Mutating a designed minibinder against a RES domain-containing protein

The target is a RES domain-containing protein from Pseudoclavibacter, and the binder is a 67-residue minibinder. Each step mutates the running best, the strongest design so far.

Target sequence: MAEWLFCGQFNPWTQDAITDELSWIDEREALRRYNATGERLAAVPPVDQKTGIVPYFVVITPGEHPSFTVVRQTSPAFGVGARISDSWWKNLGDGRLFQDIATAYEYGPYDPTLPAQAYKPVSKVQSHNNEDGTGWMTIVEFNPRSRMRADRDSIPVDELYAPVPAWGEWDALV
Starting binder sequence: SLDERALSLLRRFLRDFGYDDATISSPPKVRDGVDSDGREVTVFVVELTLPDGRTVRIVIEVPRPRR

A model of the two together, with the target as the first chain:
């Protein structure tokens, strides 16, 4: 059985929870939040000992029909995490999730003489998907900023569905 | 014609999404604009024709040069 830690919000730069009401909670409180609309909840797997970071974490939007954002990270140096992708899984209300938004990030060279927070993406690609195969995508380059948007009408959506995972089985979305 | 930044973005899109065989359907339209962050941009509107005859409309925003 996978071991999960729970918090209101995870901070990938510190590899720790944000403080106060968003800090670490036990599984009982996490379950209470999971069943309540409007709560903040994240599920965090164990730190990978080889990299010193969590390889991904799951932001949960609780309620009758929960939705999920899977955040994947890479490690440019031990203990330093950098987001490389996120996937947004909206709940369809019929036992399925649909990946309506996905983002991938690219980075330049890592500079260990700077704070970890200075390691920011140089570009991102984001897709917005509808079940009917319509949608759009954007490419953003940040320095200097430029942006492209393309509307699409033949997105292959068959692989964008998943069952709603049971409690504790969120790694199925990774 | 497209500037170098806009062309770079267009080529990246074509490569990443498998549209290498697309052609530009008409001359790109060019205008001044403002992006979603309020920055002044040059806007290029490009229409591509895919090999199956469908079209894709692309909007590219690059920083507007200042003198």
């Amino acid at each position: 059985m996978a071991e999960w830690l729970f918090c209101g919000q995870f901070n990938p730069w510190t590899q720790d929870a944000i403080t106060d009401e968003l800090s670490w909670i036990d599984e009982r409180e996490a379950l209470r939040r999971y069943n309540a609309t409007g709560e903040r909840l994240a599920a965090v797997p164990p730190v990978d000992q080889k990299t010193g970071i969590v390889p991904y974490f799951v932001v949960i939007t609780p309620g009758e029909h929960p939705s999920f954002t899977v955040v994947r990270q890479t490690s440019p140096a031990f203990g330093v995490g950098a987001r490389i992708s996120d996937s947004w899984w909206k709940n369809l209300g019929d036992g399925r999730l649909f990946q309506d938004i996905a983002t991938a990030y690219e980075y330049g060279p890592y500079d260990p003489t700077l704070p970890a927070q200075a390691y920011k993406p140089v570009s991102k690609v984001q897709s917005h998907n509808n079940e009917d195969g319509t949608g759009w995508m954007t490419i953003v380059e940040f320095n200097p900023r430029s942006r492209m948007r393309a509307d699409r009408d033949s997105i292959p959506v068959d692989e964008l569905y998943a069952p709603v995972p049971a409690w504790g089985e969120w790694d199925a979305l990774v | 014609s497209l500037d170098e930044r806009a062309l770079s973005l267009l080529r990246r899109f074509l490569r990443d999404f498998g549209y290498d065989d697309a052609t530009i359907s008409s001359p790109p339209k060019v205008r001044d604009g403002v992006d979603s962050d309020g920055r002044e941009v040059t806007v290029f509107v490009v229409e591509l024709t895919l090999p199956d005859g469908r079209t894709v409309r692309i909007v590219i925003e690059v920083p507007r040069p200042r003198r």

All structures and outcomes here come from a structure prediction model's judgement of the interface; nothing has been tested in the lab.

The site on the target is mostly strands. Val125, Met137, Ile139, Met148 and Ala150 form a greasy patch, flanked by acidic Glu106 and Glu141 and by basic Arg145, Arg147, Arg149 and Arg152. Loop residues Pro144, Asp153 and Ser154 lie at its margins. The starting binder covers the patch with helix 1, through Leu9, Arg12, Phe13 and Phe17. Its strand 3 runs alongside the target, with the backbones of Arg57, Val59 and Glu61 hydrogen-bonding to target Asp151, Arg149 and Arg147.

1. This step combines Arg12 to Lys and Phe17 to His, both in helix 1. Arg12 forms salt bridges with target Glu106 and Glu141 and a hydrogen bond with Ser123, while Phe17 lies against Val125, Met137 and Arg152. The modelled interface deteriorates, and the start remains the running best. The model finds no reliable placement for the pair, so new contacts cannot be read. His17 is more polar than Phe, which probably suits the greasy neighbours less, but Lys12 may share the blame.

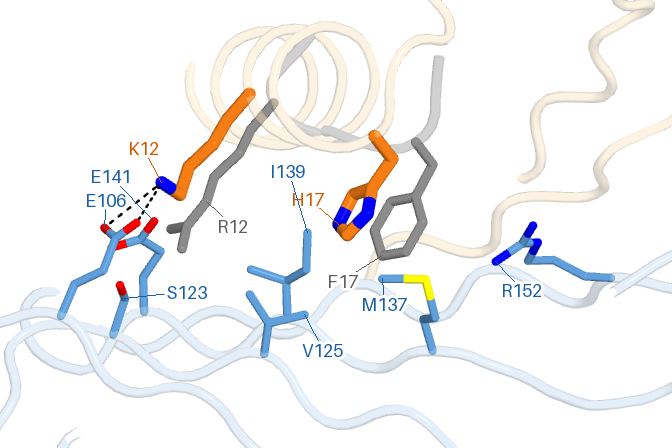
Close-up of Arg12 to Lys and Phe17 to His near target Glu106, Glu141, Val125 and Met137, with the old side chains gray, the new ones orange and the target's residues blue. In every panel, a dashed line is a polar contact in that particular model; some don't hold up in repeat predictions, and the text doesn't count them.

2. Next come Phe13 to Glu in helix 1 and Arg39 to Tyr in strand 2. Phe13 sits on target Met137, Met148 and Ala150; Arg39 is near Arg145, a like charge. The mutant is less likely to bind, by the model, and is not carried forward. Its pose is uncertain. Glu13 would place a negative charge among greasy side chains, a plausible cause, though the effect of Tyr39 is not separated.

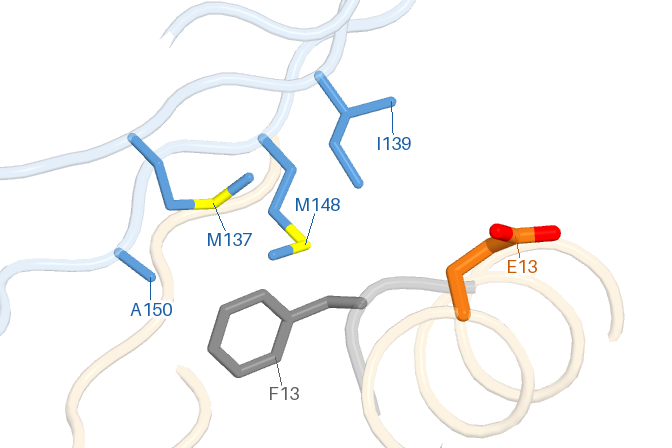
Close-up of Phe13 to Glu, laid onto the earlier design's pose, with target Met137, Ile139, Met148 and Ala150.

3. Leu9 to Phe in helix 1 is paired with Glu61 to Asp in strand 3. Leu9 touches target Ile139, Glu141, Ser146, Arg147 and Met148; Glu61 has a salt bridge with Arg147 as well as its backbone bond. The modelled interaction is about as strong as before, and the running best stays. The binder shifts: Phe9 now meets Met137, Met148 and Ala150, while the backbone of Asp61 bonds to Arg149 and its side chain lies near like-charged Asp151. New greasy contacts may offset the lost salt bridge.

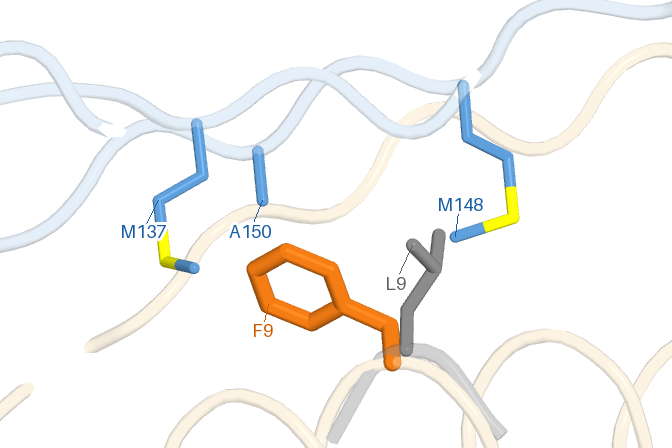
Close-up of Leu9 to Phe, with the old binder laid onto the new pose, beside target Met137, Met148 and Ala150.

4. Two strand 3 mutations follow, Arg54 to Glu and Arg57 to Met. Arg54 makes a salt bridge with target Asp153 and a hydrogen bond with Ser154, and the backbone of Arg57 bonds to Asp151. The result is expected to be a weaker binder, so the running best is unchanged. No dependable pose emerges. Glu54 would probably repel Asp153, although Met57 could also contribute.

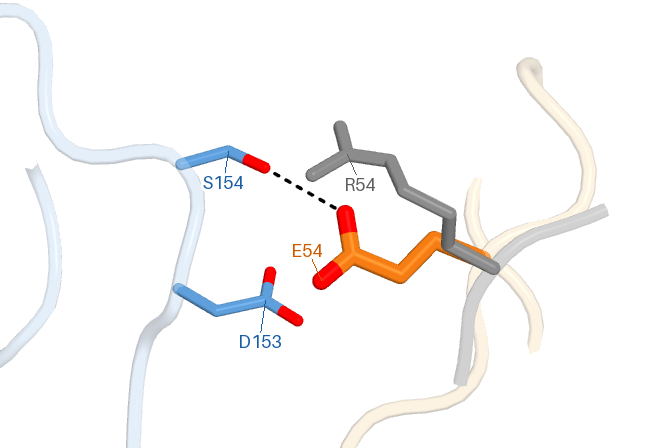
Close-up of Arg54 to Glu near target Asp153 and Ser154.

5. The same two positions change again, now Arg54 to Asn and Arg57 to Ile, starting from the same contacts. Again the modelled interface deteriorates, and the mutant is dropped. The pose is too uncertain to show what replaces the old contacts. Asn54 has no charge to pair with Asp153, and Ile57 is greasy where Arg was polar; either might matter.

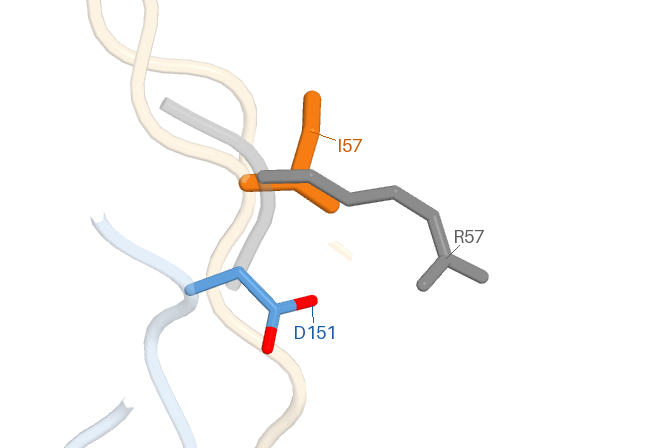
Close-up of Arg57 to Ile near target Asp151.

6. Asp16 to Leu is a single mutation in helix 1, at a residue with no steady contact to the target. The modelled interaction gets stronger, and this design becomes the running best. Leu16 reaches target Val125, while binder Val62 loses its contact with Ser146. Replacing a charge with a greasy side chain beside a greasy patch probably explains the gain.

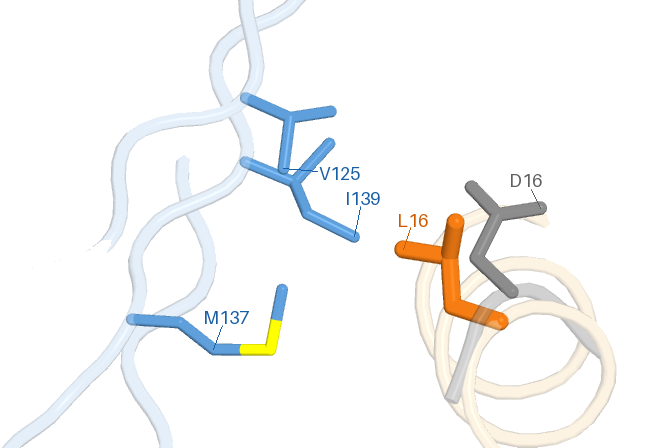
Close-up of Asp16 to Leu with target Val125, Met137 and Ile139.

7. Arg5 to Tyr and Phe17 to Tyr both fall in helix 1. In the running best, Arg5 rests on target Pro144 and Phe17 on Met137 and Arg152. By the model, the mutant is far less likely to bind, and it is set aside. It has no trustworthy pose. Tyr5 gives up a positive charge and Tyr17 adds a polar group, but the contacts do not show which does the damage.

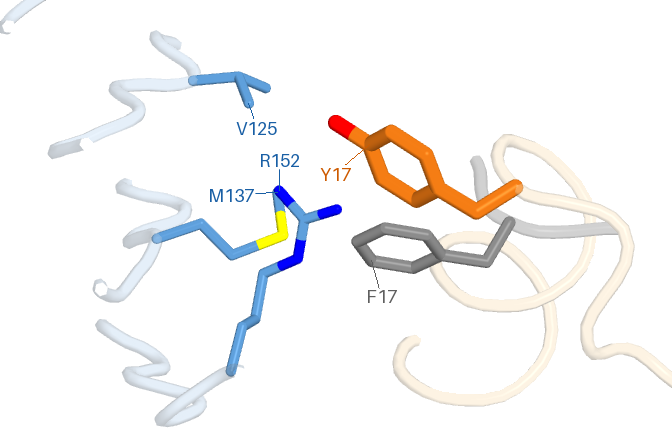
Close-up of Phe17 to Tyr, laid onto the earlier design's pose, with target Val125, Met137 and Arg152.

8. Phe17 to Glu is tried with Ile24 to Met, a loop residue away from the target. Phe17 still touches target Met137 and Arg152. The pair is expected to be a stronger binder and becomes the running best. Glu17 forms a salt bridge with Arg152, and Leu16 also gains Ile139; Met24 makes no steady contact. Opposite charges at position 17 may help, but the share due to Met24 is unknown.

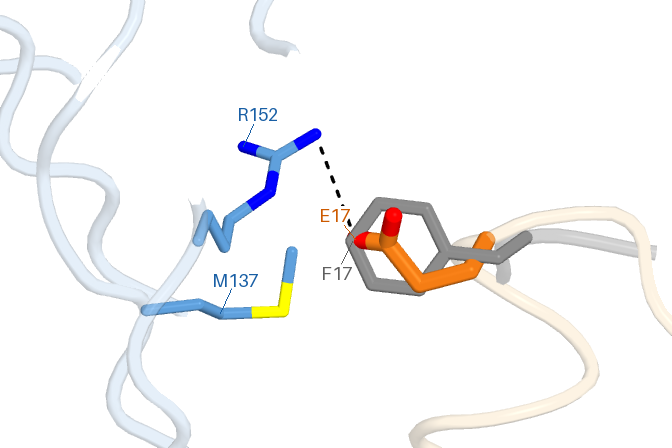
Close-up of Phe17 to Glu with target Met137 and Arg152.

9. Helix 1 now takes Ser8 to Ile and Leu16 to Phe. Ser8 only grazes target Glu141; Leu16 lies on Val125, Met137 and Ile139. The modelled interface deteriorates sharply, leaving the running best in place. Phe16 keeps Val125 and Met137 but trades Ile139 for Arg152, and contacts by Leu9 and Ile58 thin out. The larger ring may fit poorly, though Ile8 is not ruled out.

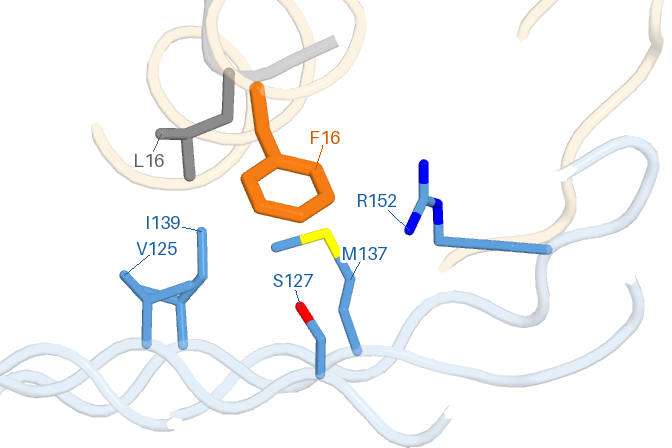
Close-up of Leu16 to Phe among target Val125, Ser127, Met137, Ile139 and Arg152.

10. Thr55 to Ser is a lone mutation in strand 3, where Thr55 has no steady contact with the target. The model sees practically no difference in binding, and the running best is kept. Ser55 makes no steady contact either, and only Leu16's touch on Ile139 disappears. A small polar residue replacing another, away from the target, would be expected to matter little.

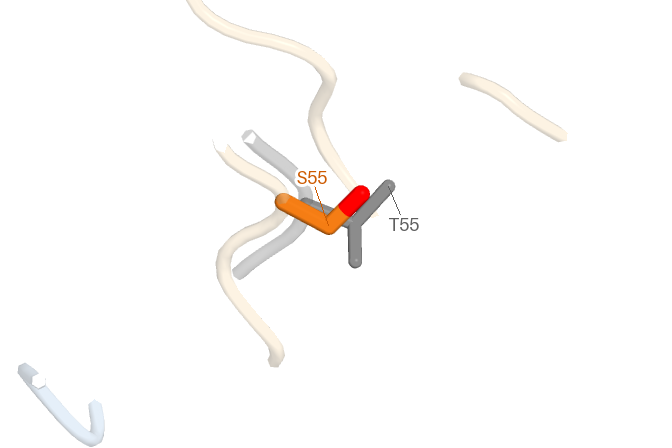
Close-up of Thr55 to Ser, with no target residue near enough to be drawn.

11. Leu9 to Met and Glu17 to Gln come together in helix 1. Leu9 touches target Ile139, Glu141, Ser146 and Met148, and Glu17 holds its salt bridge with Arg152. The modelled interaction gets much weaker, so neither mutation is kept. The pose shifts, Met9 spreads over Met137, Thr138, Ile139, Met148, Arg149 and Ala150, and Gln17 hydrogen-bonds to Ser127. More contacts do not mean a better prediction here; the longer Met may disturb the fit, but Gln17 is a confounder.

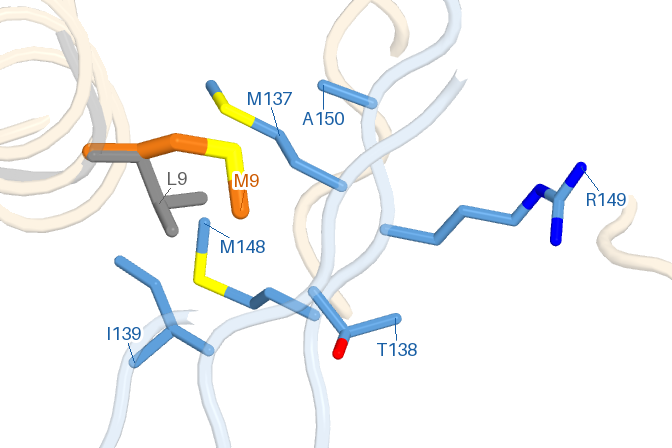
Close-up of Leu9 to Met, with the old binder laid onto the new pose, near target Met137, Ile139, Met148 and Ala150.

12. Leu9 to His is joined by Leu10 to Phe. Leu9 has the contacts just described, and Leu10 makes only a marginal one with target Met148. This is expected to be a far weaker binder, and the running best survives. The model cannot place it with confidence. His9 is more polar than Leu, a likely handicap beside Ile139 and Met148, but Phe10 could also disrupt the helix's fit.

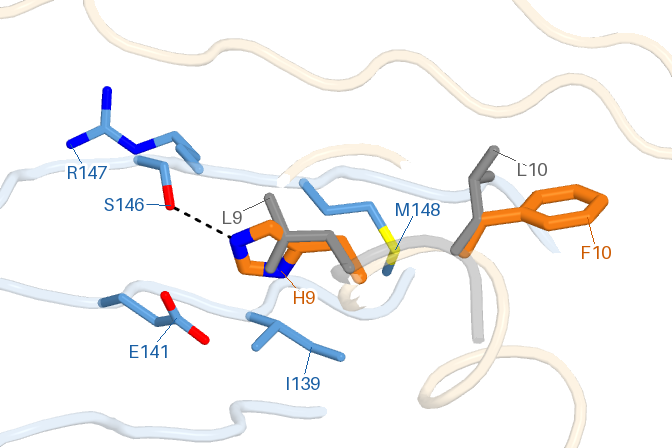
Close-up of Leu9 to His and Leu10 to Phe with target Ile139, Glu141, Ser146, Arg147 and Met148.

13. Phe44 to Tyr, in strand 2 and off the target, accompanies Arg57 to Asn in strand 3. Arg57 now has only slight contact with target Arg149, Ala150 and Asp151. The design is more likely to bind, by the model, and is the new running best. The backbone of Asn57 bonds to Asp151, although Leu16 loses Ile139. Removing a positive charge near Arg149 may help, but Tyr44 might also contribute.

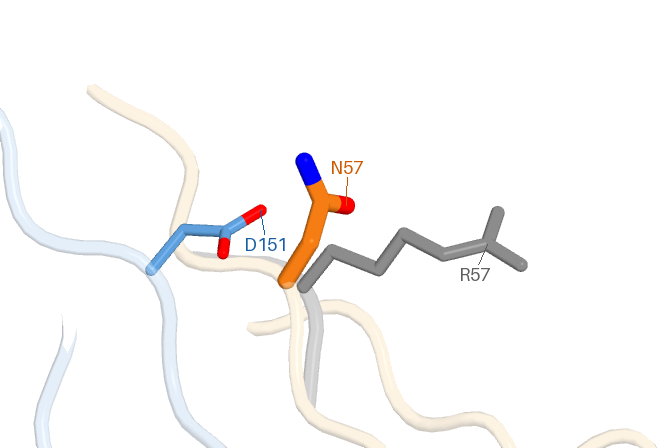
Close-up of Arg57 to Asn near target Asp151.

14. Phe13 to Tyr in helix 1 and Arg54 to Ser in strand 3 are made together. Phe13 covers target Met137, Met148 and Ala150; Arg54 pairs with Asp153 and hydrogen-bonds to Ser154. The modelled interface improves, and both mutations are carried forward. Tyr13 keeps all three contacts, Ser54 keeps only Ser154, Leu16 regains Met137 and Ile139, and binder Asp52 forms a salt bridge with Arg152. That new charge pair may make up for the lost one.

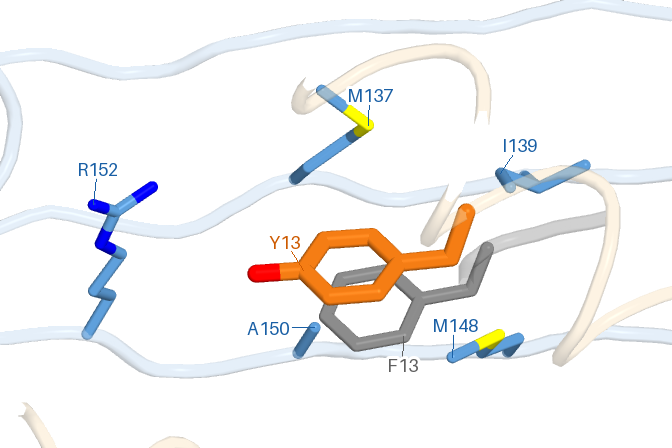
Close-up of Phe13 to Tyr with target Met137, Ile139, Met148, Ala150 and Arg152.

15. Tyr19 to Leu, in the loop after helix 1, is combined with Val34 to Ile in strand 1. Tyr19 has a faint contact with target Arg152, and Val34 has none that lasts. Binding is predicted to be stronger, making this the running best. Leu19 settles against Arg152 and Glu17 gains Met137, while Leu16 loses Met137 and Ile139 and Asp52 loses its salt bridge. Leu19 may suit the carbon chain of Arg152, but the mixed contacts do not fully explain the gain.

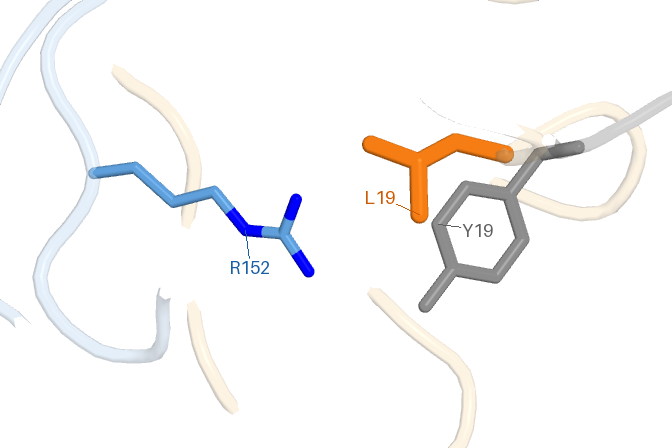
Close-up of Tyr19 to Leu with target Arg152.

16. Finally, Glu17 to Val and Asn57 to His are introduced. Glu17 touches target Met137 and pairs with Arg152; the backbone of Asn57 bonds to Asp151. The modelled interaction is essentially unchanged, and the running best stands. Val17 retains Met137 but not the salt bridge, and His57 retains the backbone bond. Greasy contact may compensate for the missing charge at 17, unless His57 does so.

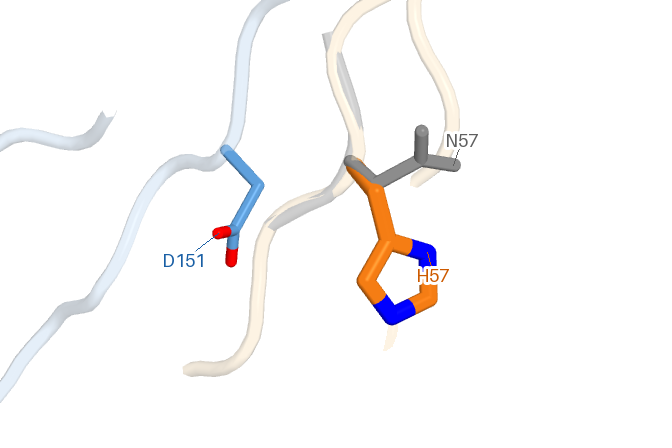
Close-up of Asn57 to His near target Asp151.

The design from step 15 is therefore the overall best, and the model expects it to be a far stronger binder than the start.

Final binder sequence: SLDERALSLLRRYLRLEGLDDATMSSPPKVRDGIDSDGREVTVYVVELTLPDGSTVNIVIEVPRPRR

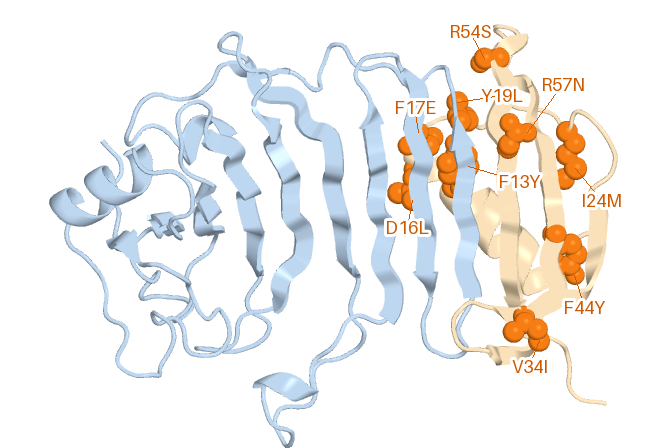
The whole final complex, with the target pale blue, the binder pale orange and the side chains that differ from the start as orange spheres.

What this target wants from a binder, as far as the predictions go, is a helix with a greasy face and a strand that pairs by its backbone. On the helix, they favor Leu at 9 and an aromatic residue at 13, Phe or Tyr, over target Met137, Met148 and Ala150. Leu at 16 is the clearest lesson, since replacing Asp was tested alone. Arg12 bridges Glu106 and Glu141 in the final model, so a positive charge there makes sense, though Lys was tried only alongside another mutation. Position 17 accepts Glu facing Arg152, yet Val looks similar in company, so the salt bridge is not clearly essential. Leu19 also suits Arg152.

On the strand, the backbone bonds from 57, 59 and 61 to target Asp151, Arg149 and Arg147 are worth preserving. Asn works at 57, and Ser at 54 can replace Arg despite losing a salt bridge. The predictions advise against a negative charge at 13 or a polar His at 9, and against assuming that a larger side chain at 9 or 16 improves the fit. Most of these warnings come from paired mutations, so they remain provisional.